# Changes to a nanobody against an HTH arsR-type domain-containing protein

The target is an HTH arsR-type domain-containing protein: MTNIELHQDEASKAAAFLRSLGNEHRLQILCRLASGELNVGELHSTFSLSASAFSQHLAVLREQGLVQCRKEAQTIYYSIKDPDTLRFMQLLKDKFCPELPA

The starting nanobody, numbered sequentially along its chain, is: QVQLQESGGGLVQPGGSLRLSCAASGLTSSVYLMSWYRQAPGKERELVATTFSGNDYTQYADSVKGRFTISRDNAKNTVSLQMNSLKPEDTAVYYCNLLYGVNYRVYEYWGQGTQVTVSS

Co-folded model of the target and the binder:
């Protein structure tokens, strides 16, 4: 077993990362983006949130570097940026949502 | 069904090179993380290199940086590991690993492994 010790600044970054994941809506946003890039309208349409609340959730994920966006003409697209997000989602699925292979 | 097929392993002298390939079939989504892991006898499996389909992200174990290069061919859903300046310490079974996003879920797949032996 490797020695897993966190220095003070590393613990702060880890906590911020975990806080960014500690919201049901943000986890669901990541789940949708794990299946592919979506424009912001498509992504938002799958939630019962005001545009303002939805934008705030995206901002949290974007600031933590978990998602990325690109602009094409008048449309903004979101996708997964940090692939460690996929590793976390797989862990959460295995722990809380086991299922048969796809 | 998603399946992974590794190839390219073998016996090589120290200082030599090998190129491993992992072909993924059955993919219906473009979001995936492909990695090479290795496991030497009596040791824990360790991450060697990773590439992400969604951007230029790559990751390498410190022990292989500068010697190994991971690359992907999106048209063929194939990931390769170019291994140069091989050392006896690189001897292991190398496994292809895929984390694959589809249907709002992330699934994990493993290949069967390919043996790499670096020996005089």
């Amino acid at each position: 077993m490797t020695n897993i010790e966190l220095h003070q600044d590393e613990a702060s970054k880890a906590a911020a990362f975990l806080r960014s994941l500690g919201n049901e809506h943000r986890l669901q946003i990541l789940c949708r983006l794990a299946s592919g890039e979506l424009n912001v309208g498509e992504l938002h349409s799958t939630f019962s949130l005001s545009a303002s609340a939805f934008s705030q959730h995206l901002a949290v994920l974007r600031e933590q570097g978990l998602v990325q966006c690109r602009k094409e003409a008048q449309t903004i697209y979101y996708s997964i940026k940090d692939p460690d997000t996929l590793r976390f989602m797989q862990l959460l699925k295995d722990k809380f949502c086991p299922e048969l292979p796809a | 069904q998603v399946q992974l097929q590794e190839s390219g392993g073998g016996l090589v002298q120290p200082g030599g090179s090998l190129r491993l390939s992992c072909a993924a079939s059955g993919l219906t989504s473009s979001v995936y993380l492909m990695s090479w892991y290795r496991q030497a006898p009596g040791k824990e499996r360790e991450l060697v290199a990773t590439t992400f389909s969604g951007n230029d992200y790559t990751q390498y174990a410190d022990s292989v940086k500068g010697r190994f290069t991971i690359s992907r061919d999106n048209a063929k859903n194939t990931v390769s590991l170019q291994m140069n300046s091989l050392k006896p310490e690189d001897t292991a079974v190398y496994y292809c690993n895929l984390l694959y996003g589809v249907n709002y879920r992330v699934y994990e797949y493993w290949g069967q492994g390919t043996q790499v032996t670096v020996s005089s």

All structures and all effects on binding are computed predictions, not measurements.

## Gly54 to Thr, Tyr104 to Trp

Threonine in place of Gly54 (CDR2) and tryptophan in place of Tyr104 (CDR3) are computed to be strongly unfavorable against the starting nanobody, which remains the reference, or best design so far. Gly54 makes a backbone hydrogen bond to target Gln68, while Tyr104 lies against target Cys31, Arg32 and Ser35. Either larger residue might crowd its site, but the new complex cannot be modelled reliably.

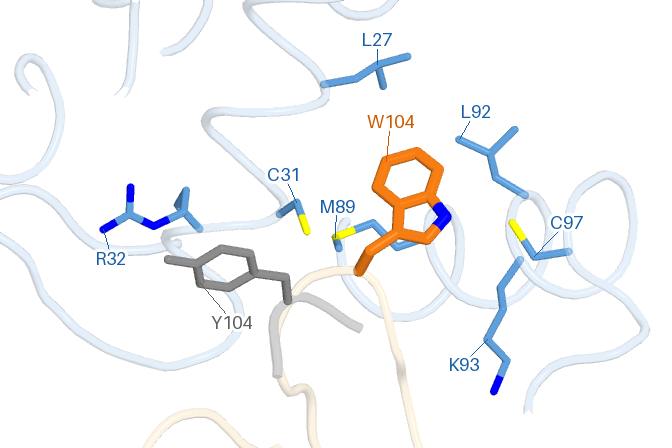
Tryptophan in place of Tyr104 near target Cys31 and Arg32, with the old side chain gray, the new one orange and target residues blue. These views use one predicted model apiece and draw its polar contacts as dashes; the discussion ignores those that don't recur across predictions.

## Leu99 to His, Tyr109 to Arg

With histidine in place of Leu99 and arginine in place of Tyr109, both in CDR3, predicted binding is improved. His99 keeps leucine's packing against target Arg87 and Gln90, reaches Leu86 and hydrogen-bonds to Gln90. Arg109, like the tyrosine, only grazes target Ala102. Backbone hydrogen bonding to target Ser35 shifts from CDR3 to CDR1. Histidine seems the likelier contributor, though neither change is isolated. This design becomes the reference.

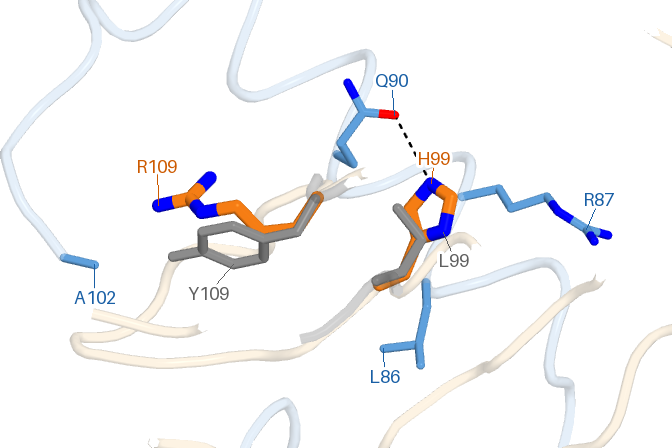
Histidine at 99 and arginine at 109, with target Leu86, Arg87, Gln90 and Ala102.

## Val106 to Asn, Tyr107 to Lys

Computed binding goes down sharply with asparagine in place of Val106 and lysine in place of Tyr107, and no dependable pose emerges. In the reference, these CDR3 residues cover target Leu86, Met89 and Gln90, and target Lys93 and Ala102, respectively. Asparagine may suit the largely nonpolar patch poorly, and lysine may repel Lys93.

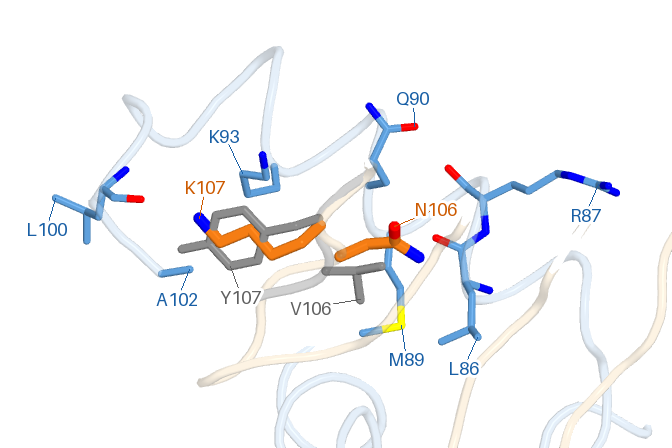
Asparagine at 106 and lysine at 107, overlaid on the reference pose near target Leu86, Met89 and Lys93.

## His99 to Asn

Asparagine in place of His99 reduces predicted binding. Where histidine packs against target Leu86, Arg87 and Gln90, the smaller asparagine hardly reaches them and loses the hydrogen bond to Gln90. Some CDR1 and CDR2 contacts also disappear. Polarity alone therefore seems insufficient here without the size to fill the site.

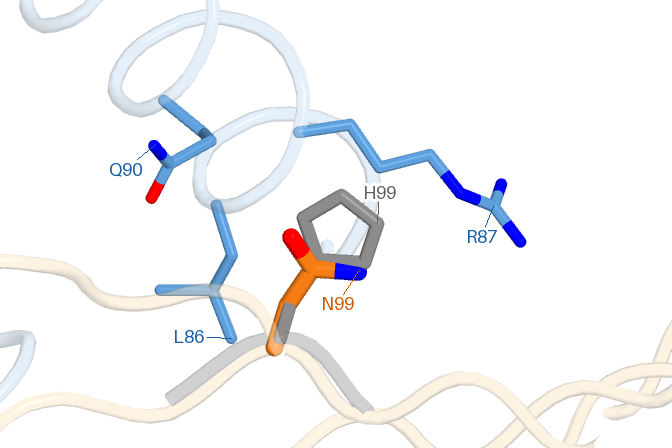
Asparagine in place of His99, beside target Leu86, Arg87 and Gln90.

## Ser29 to Gly, Ser30 to Asp, Glu108 to Met

Glycine in place of Ser29, aspartate in place of Ser30 and methionine in place of Glu108 are together computed to be highly unfavorable. Both CDR1 serines hydrogen-bond to the backbone of target Ser35, and Glu108 rests on target Gln90. The CDR1 changes could disturb that loop contact, but the binder's placement is too uncertain to tell.

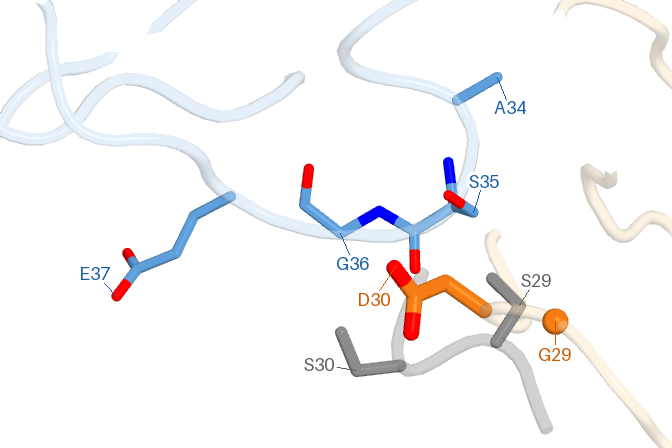
Glycine at 29 and aspartate at 30, overlaid on the reference pose near target Ser35 and Glu37.

## Tyr32 to Trp, Phe52 to Val, Val106 to Leu

A design with tryptophan in place of Tyr32, valine in place of Phe52 and leucine in place of Val106 has greatly reduced predicted binding. All three original residues meet target Leu86, Tyr32 only lightly, and Phe52 also covers target Ile80, Lys81 and Pro83. Reshaping them together may spoil the fit around Leu86, although no reliable model confirms this.

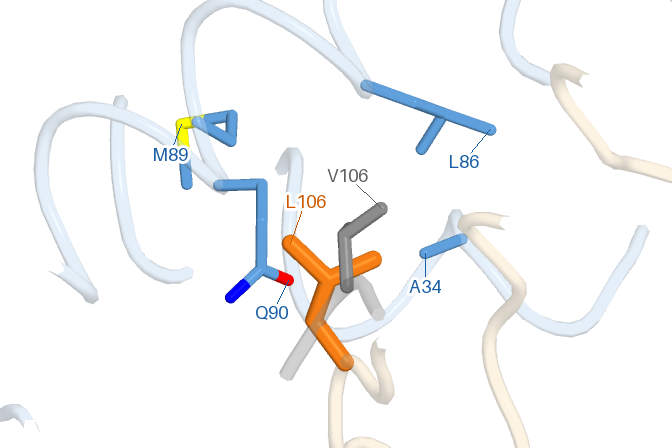
Leucine in place of Val106, with target Leu86, Met89 and Gln90.

## Arg105 to Phe

Phenylalanine in place of Arg105, in CDR3, is computed to be favorable. Both side chains pack against target Lys93 and Leu100, but the ring plausibly suits their hydrocarbon surfaces better and removes a positive charge beside the lysine. Binder Arg109 gains a hydrogen bond to the backbone of target Ala102, while binder Ser30 loses its bond to target Ser35. This design is the new reference.

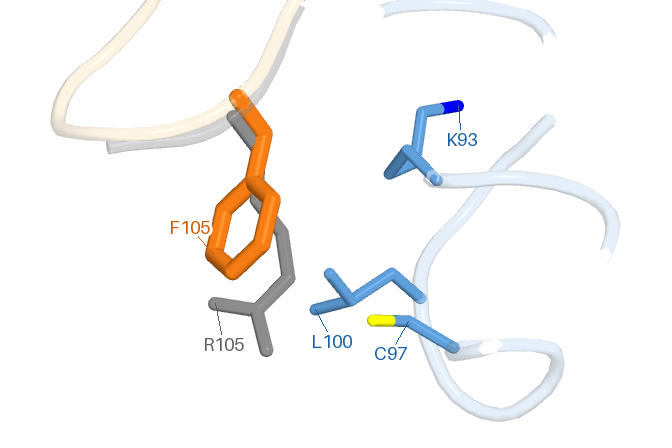
Phenylalanine in place of Arg105, near target Lys93, Cys97 and Leu100.

## Tyr32 to Asp, Gly54 to Asn

Predicted binding falls steeply with aspartate in place of Tyr32 and asparagine in place of Gly54. The tyrosine only brushes target Leu86, and the glycine's backbone bonds to target Gln68. A charge near the leucine or an altered CDR2 turn could be responsible; the pose is too uncertain to distinguish them.

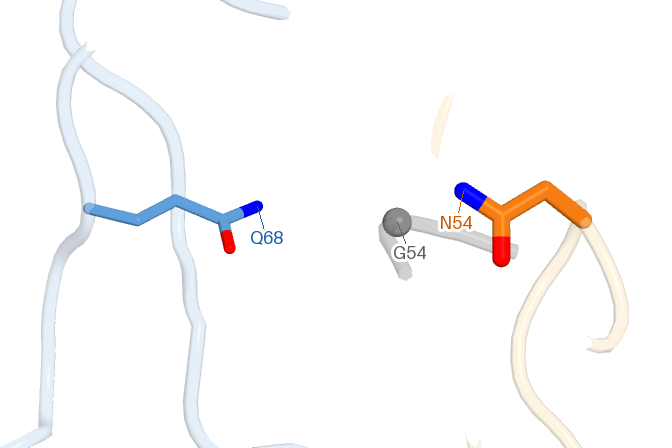
Asparagine in place of Gly54, overlaid on the reference pose beside target Gln68.

## Leu33 to Ala

Alanine in place of the binder's Leu33 makes computed binding go down markedly, leaving no trustworthy pose. This CDR1 leucine packs against target Pro83 and Arg87. A methyl group probably cannot span that space, so the nonpolar contact appears important.

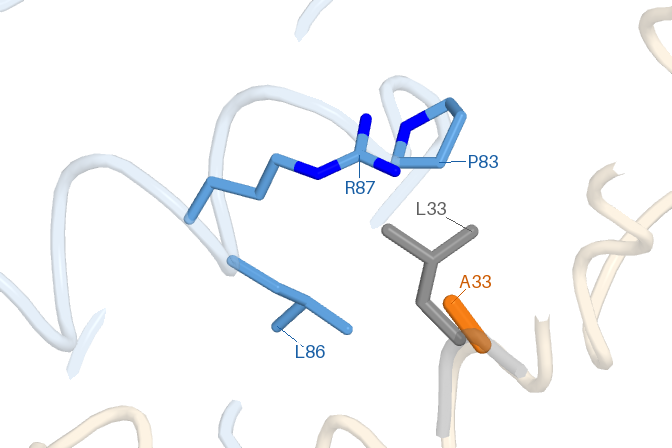
Alanine in place of binder Leu33, overlaid on the reference pose near target Pro83 and Arg87.

## Gly101 to Arg

Arginine in place of Gly101, in CDR3, is computed to be very unfavorable. The glycine sits at the edge of contact with target Ala34 and Ser35, and the arginine design finds no settled position. There may be little room for a long side chain, or the loop may need glycine's backbone freedom.

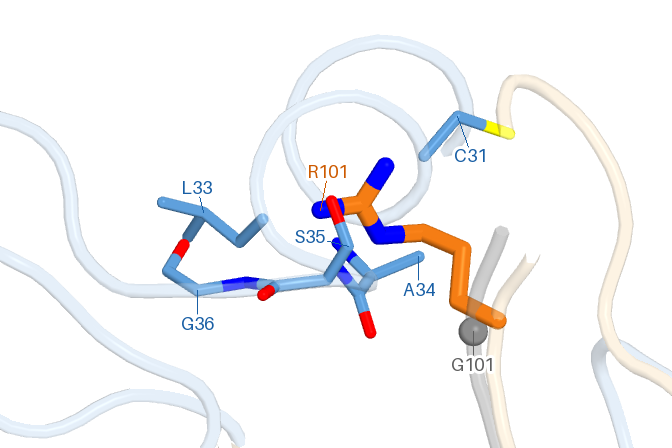
Arginine in place of Gly101, overlaid on the reference pose near target Ala34 and Ser35.

## Leu33 to Phe, Phe52 to Met, Gly101 to Ser

With phenylalanine in place of binder Leu33, methionine in place of Phe52 and serine in place of Gly101, predicted binding is severely reduced. Leu33 and Phe52 both contact target Pro83, and Gly101 borders target Ala34. Added bulk at 33 or 101 could disrupt the fit, but without a credible pose no single change can be blamed.

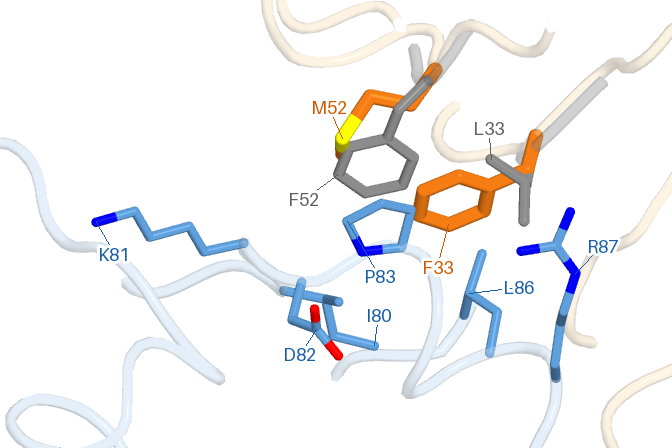
Phenylalanine at 33 and methionine at 52, overlaid on the reference pose near target Ile80, Pro83 and Arg87.

## Tyr32 to Asp

On its own, aspartate in place of Tyr32 lowers computed binding drastically and gives no reliable complex. It is thus enough to account for the earlier drop alongside Asn54. Tyrosine's faint contact with target Leu86 does not explain so large an effect; a negative charge may be poorly tolerated in this nonpolar neighborhood.

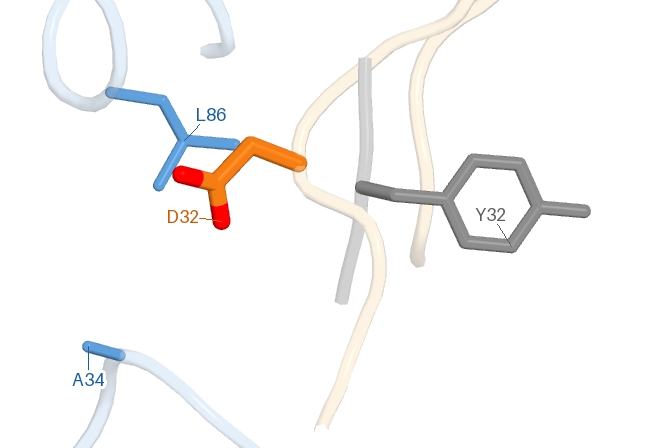
Aspartate in place of Tyr32, overlaid on the reference pose near target Ala34 and Leu86.

## Phe52 to Gly, His99 to Leu, Val106 to Leu

Glycine in place of Phe52, with leucine in place of both His99 and Val106, is computed to be strongly unfavorable. All three reference residues pack against target Leu86. Glycine removes the side chain covering target Ile80 and Pro83, and leucine at 106 may fit less snugly than valine. The uncertain pose leaves their shares unresolved.

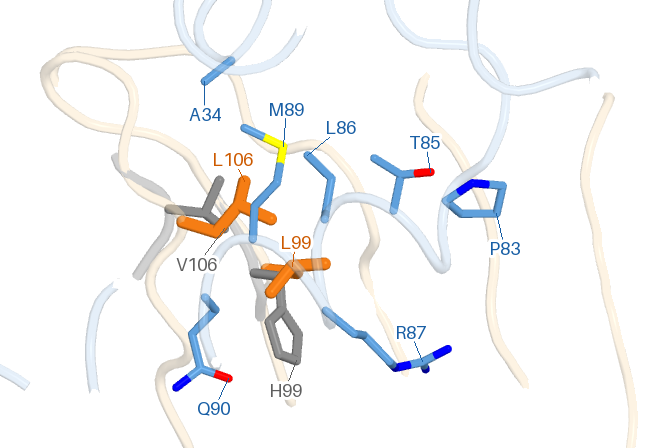
Leucines at 99 and 106, overlaid on the reference pose near target Leu86, Met89 and Gln90.

## Val106 to Asp

Computed binding drops heavily with aspartate in place of Val106, and the binder cannot be placed with confidence. Valine packs against target Leu86, Met89 and Gln90, where burying a carboxylate is likely costly. Together with the asparagine and leucine designs, this suggests a preference for a compact hydrophobic side chain, though only aspartate is tested alone.

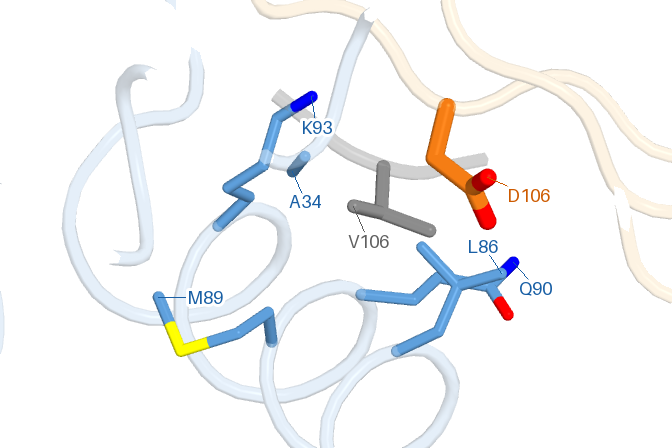
Aspartate in place of Val106, with target Leu86, Met89 and Gln90.

## Tyr104 to Asn, Tyr107 to Glu, Glu108 to Phe

Asparagine in place of Tyr104, glutamate in place of Tyr107 and phenylalanine in place of Glu108 leave predicted binding much reduced. Asn104 scarcely reaches target Cys31 and Arg32. Glu107 trades packing on target Lys93 and Pro101 for a salt bridge to Lys93, while Phe108 still contacts target Gln90. Binder Arg109 loses its bond to target Ala102. The salt bridge and new backbone bonds to target Ser35 apparently cannot offset these losses.

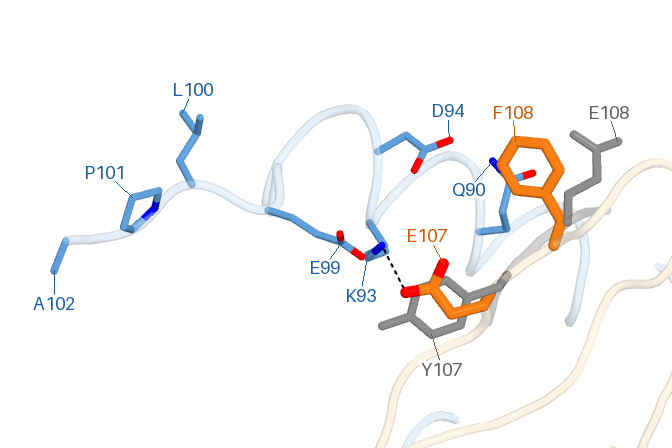
Glutamate at 107 and phenylalanine at 108, near target Gln90, Lys93 and Pro101.

## Glu108 to Thr

Predicted binding is essentially unchanged with threonine in place of Glu108. Both pack against target Gln90, so the charge seems dispensable. Binder Asn103 regains a backbone hydrogen bond to target Ser35 without evident benefit, and the reference keeps glutamate.

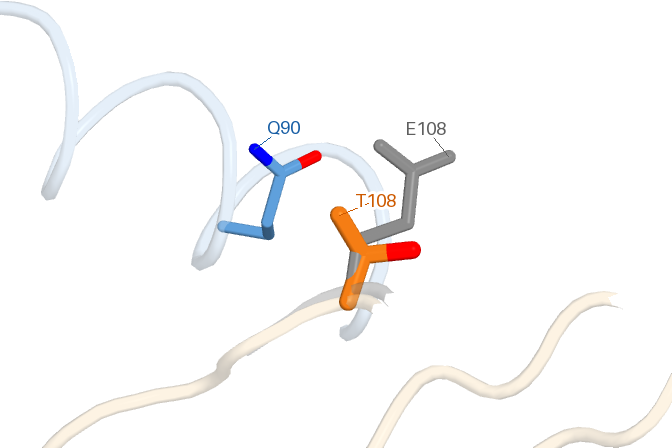
Threonine in place of Glu108, beside target Gln90.

## Thr50 to Ser, Phe52 to Met, Tyr57 to Glu

Computed binding goes up with serine in place of Thr50, methionine in place of Phe52 and glutamate in place of Tyr57, all in CDR2. Ser50, like threonine, only grazes target Arg87. Met52 keeps target Ile80 and Leu86 but releases Lys81 and Pro83, which Glu57 now covers, its charge perhaps complementing the lysine. Binder Gln59 newly packs on Pro83 and hydrogen-bonds to target Asp84 and Arg87.

These gains appear to outweigh losing Gly54's bond to target Gln68 and His99's contact with Leu86, although no change is isolated. Methionine at 52 is evidently acceptable in this setting, and the design becomes the reference.

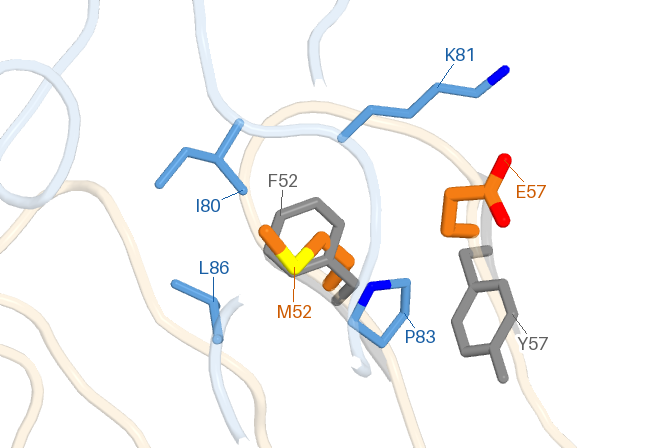
Methionine at 52 and glutamate at 57, with target Ile80, Lys81, Pro83 and Leu86.

## Leu33 to Gly, Ser35 to Asp, Tyr104 to Asp

Glycine in place of binder Leu33, with aspartate in place of both binder Ser35 and Tyr104, is computed to be highly unfavorable and yields no clear pose. The changes remove the leucine that packs on target Pro83 and Arg87, the serine that hydrogen-bonds to Arg87, and the ring against target Cys31 and Arg32. Acidic groups near the arginines apparently do not compensate.

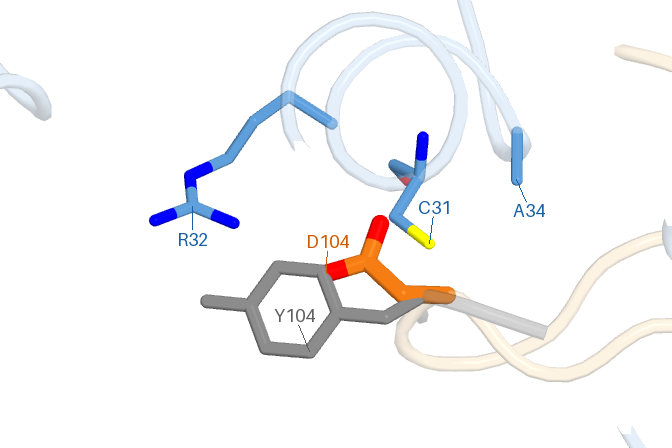
Aspartate in place of Tyr104, overlaid on the reference pose near target Cys31 and Arg32.

## Tyr32 to Asn

Asparagine in place of Tyr32 leaves computed binding about level, and the reference stands. The light contact with target Leu86 persists, though binder Ser35 loses its bond to target Arg87. Since asparagine resembles aspartate in size, the earlier penalty probably reflects charge, with the caveat that the references differ.

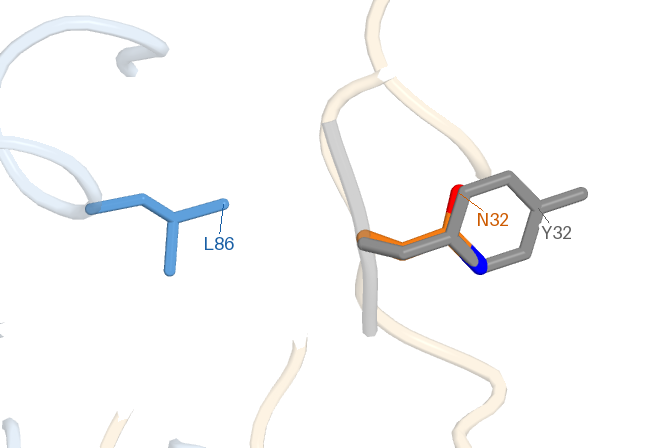
Asparagine in place of Tyr32, beside target Leu86.

## The resulting design and the target's preferences

The best design carries Ser50, Met52, Glu57, His99, Phe105 and Arg109. Its predicted binding is far better than the starting nanobody's, and its interface is modelled with confidence.

Its sequence is: QVQLQESGGGLVQPGGSLRLSCAASGLTSSVYLMSWYRQAPGKERELVASTMSGNDETQYADSVKGRFTISRDNAKNTVSLQMNSLKPEDTAVYYCNLHYGVNYFVYERWGQGTQVTVSS

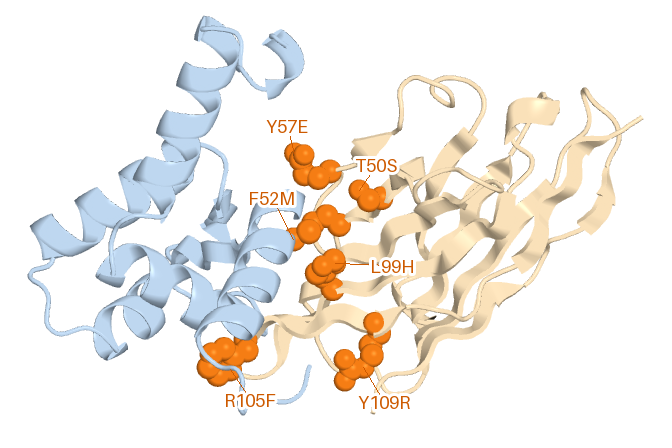
The final complex, with the target pale blue, the binder pale orange and side chains that differ from the start as orange spheres.

The predictions favor close nonpolar packing along the target helix from Pro83 to Lys93. Binder Leu33 covers Pro83 and Arg87, Val106 fits against Leu86 and Met89, and methionine or phenylalanine at 52 meets Ile80 and Leu86. Binder aromatic rings appear to suit the flanks: Tyr104 on target Cys31 and Arg32, Phe105 on Lys93 and Leu100, and Tyr107 on Lys93 and Pro101.

Polar groups are favored where they also pack, as binder His99 does at target Gln90, Glu57 at Lys81, and Gln59 beside Asp84 and Arg87. Binder positions 32 and 108 tolerate asparagine and threonine, respectively.

The predictions argue against shrinking binder Leu33 or His99, placing aspartate at 32 or 106, and putting arginine at 101. Giving up aromatic packing for a salt bridge also looks unpromising, though that evidence comes from combined changes.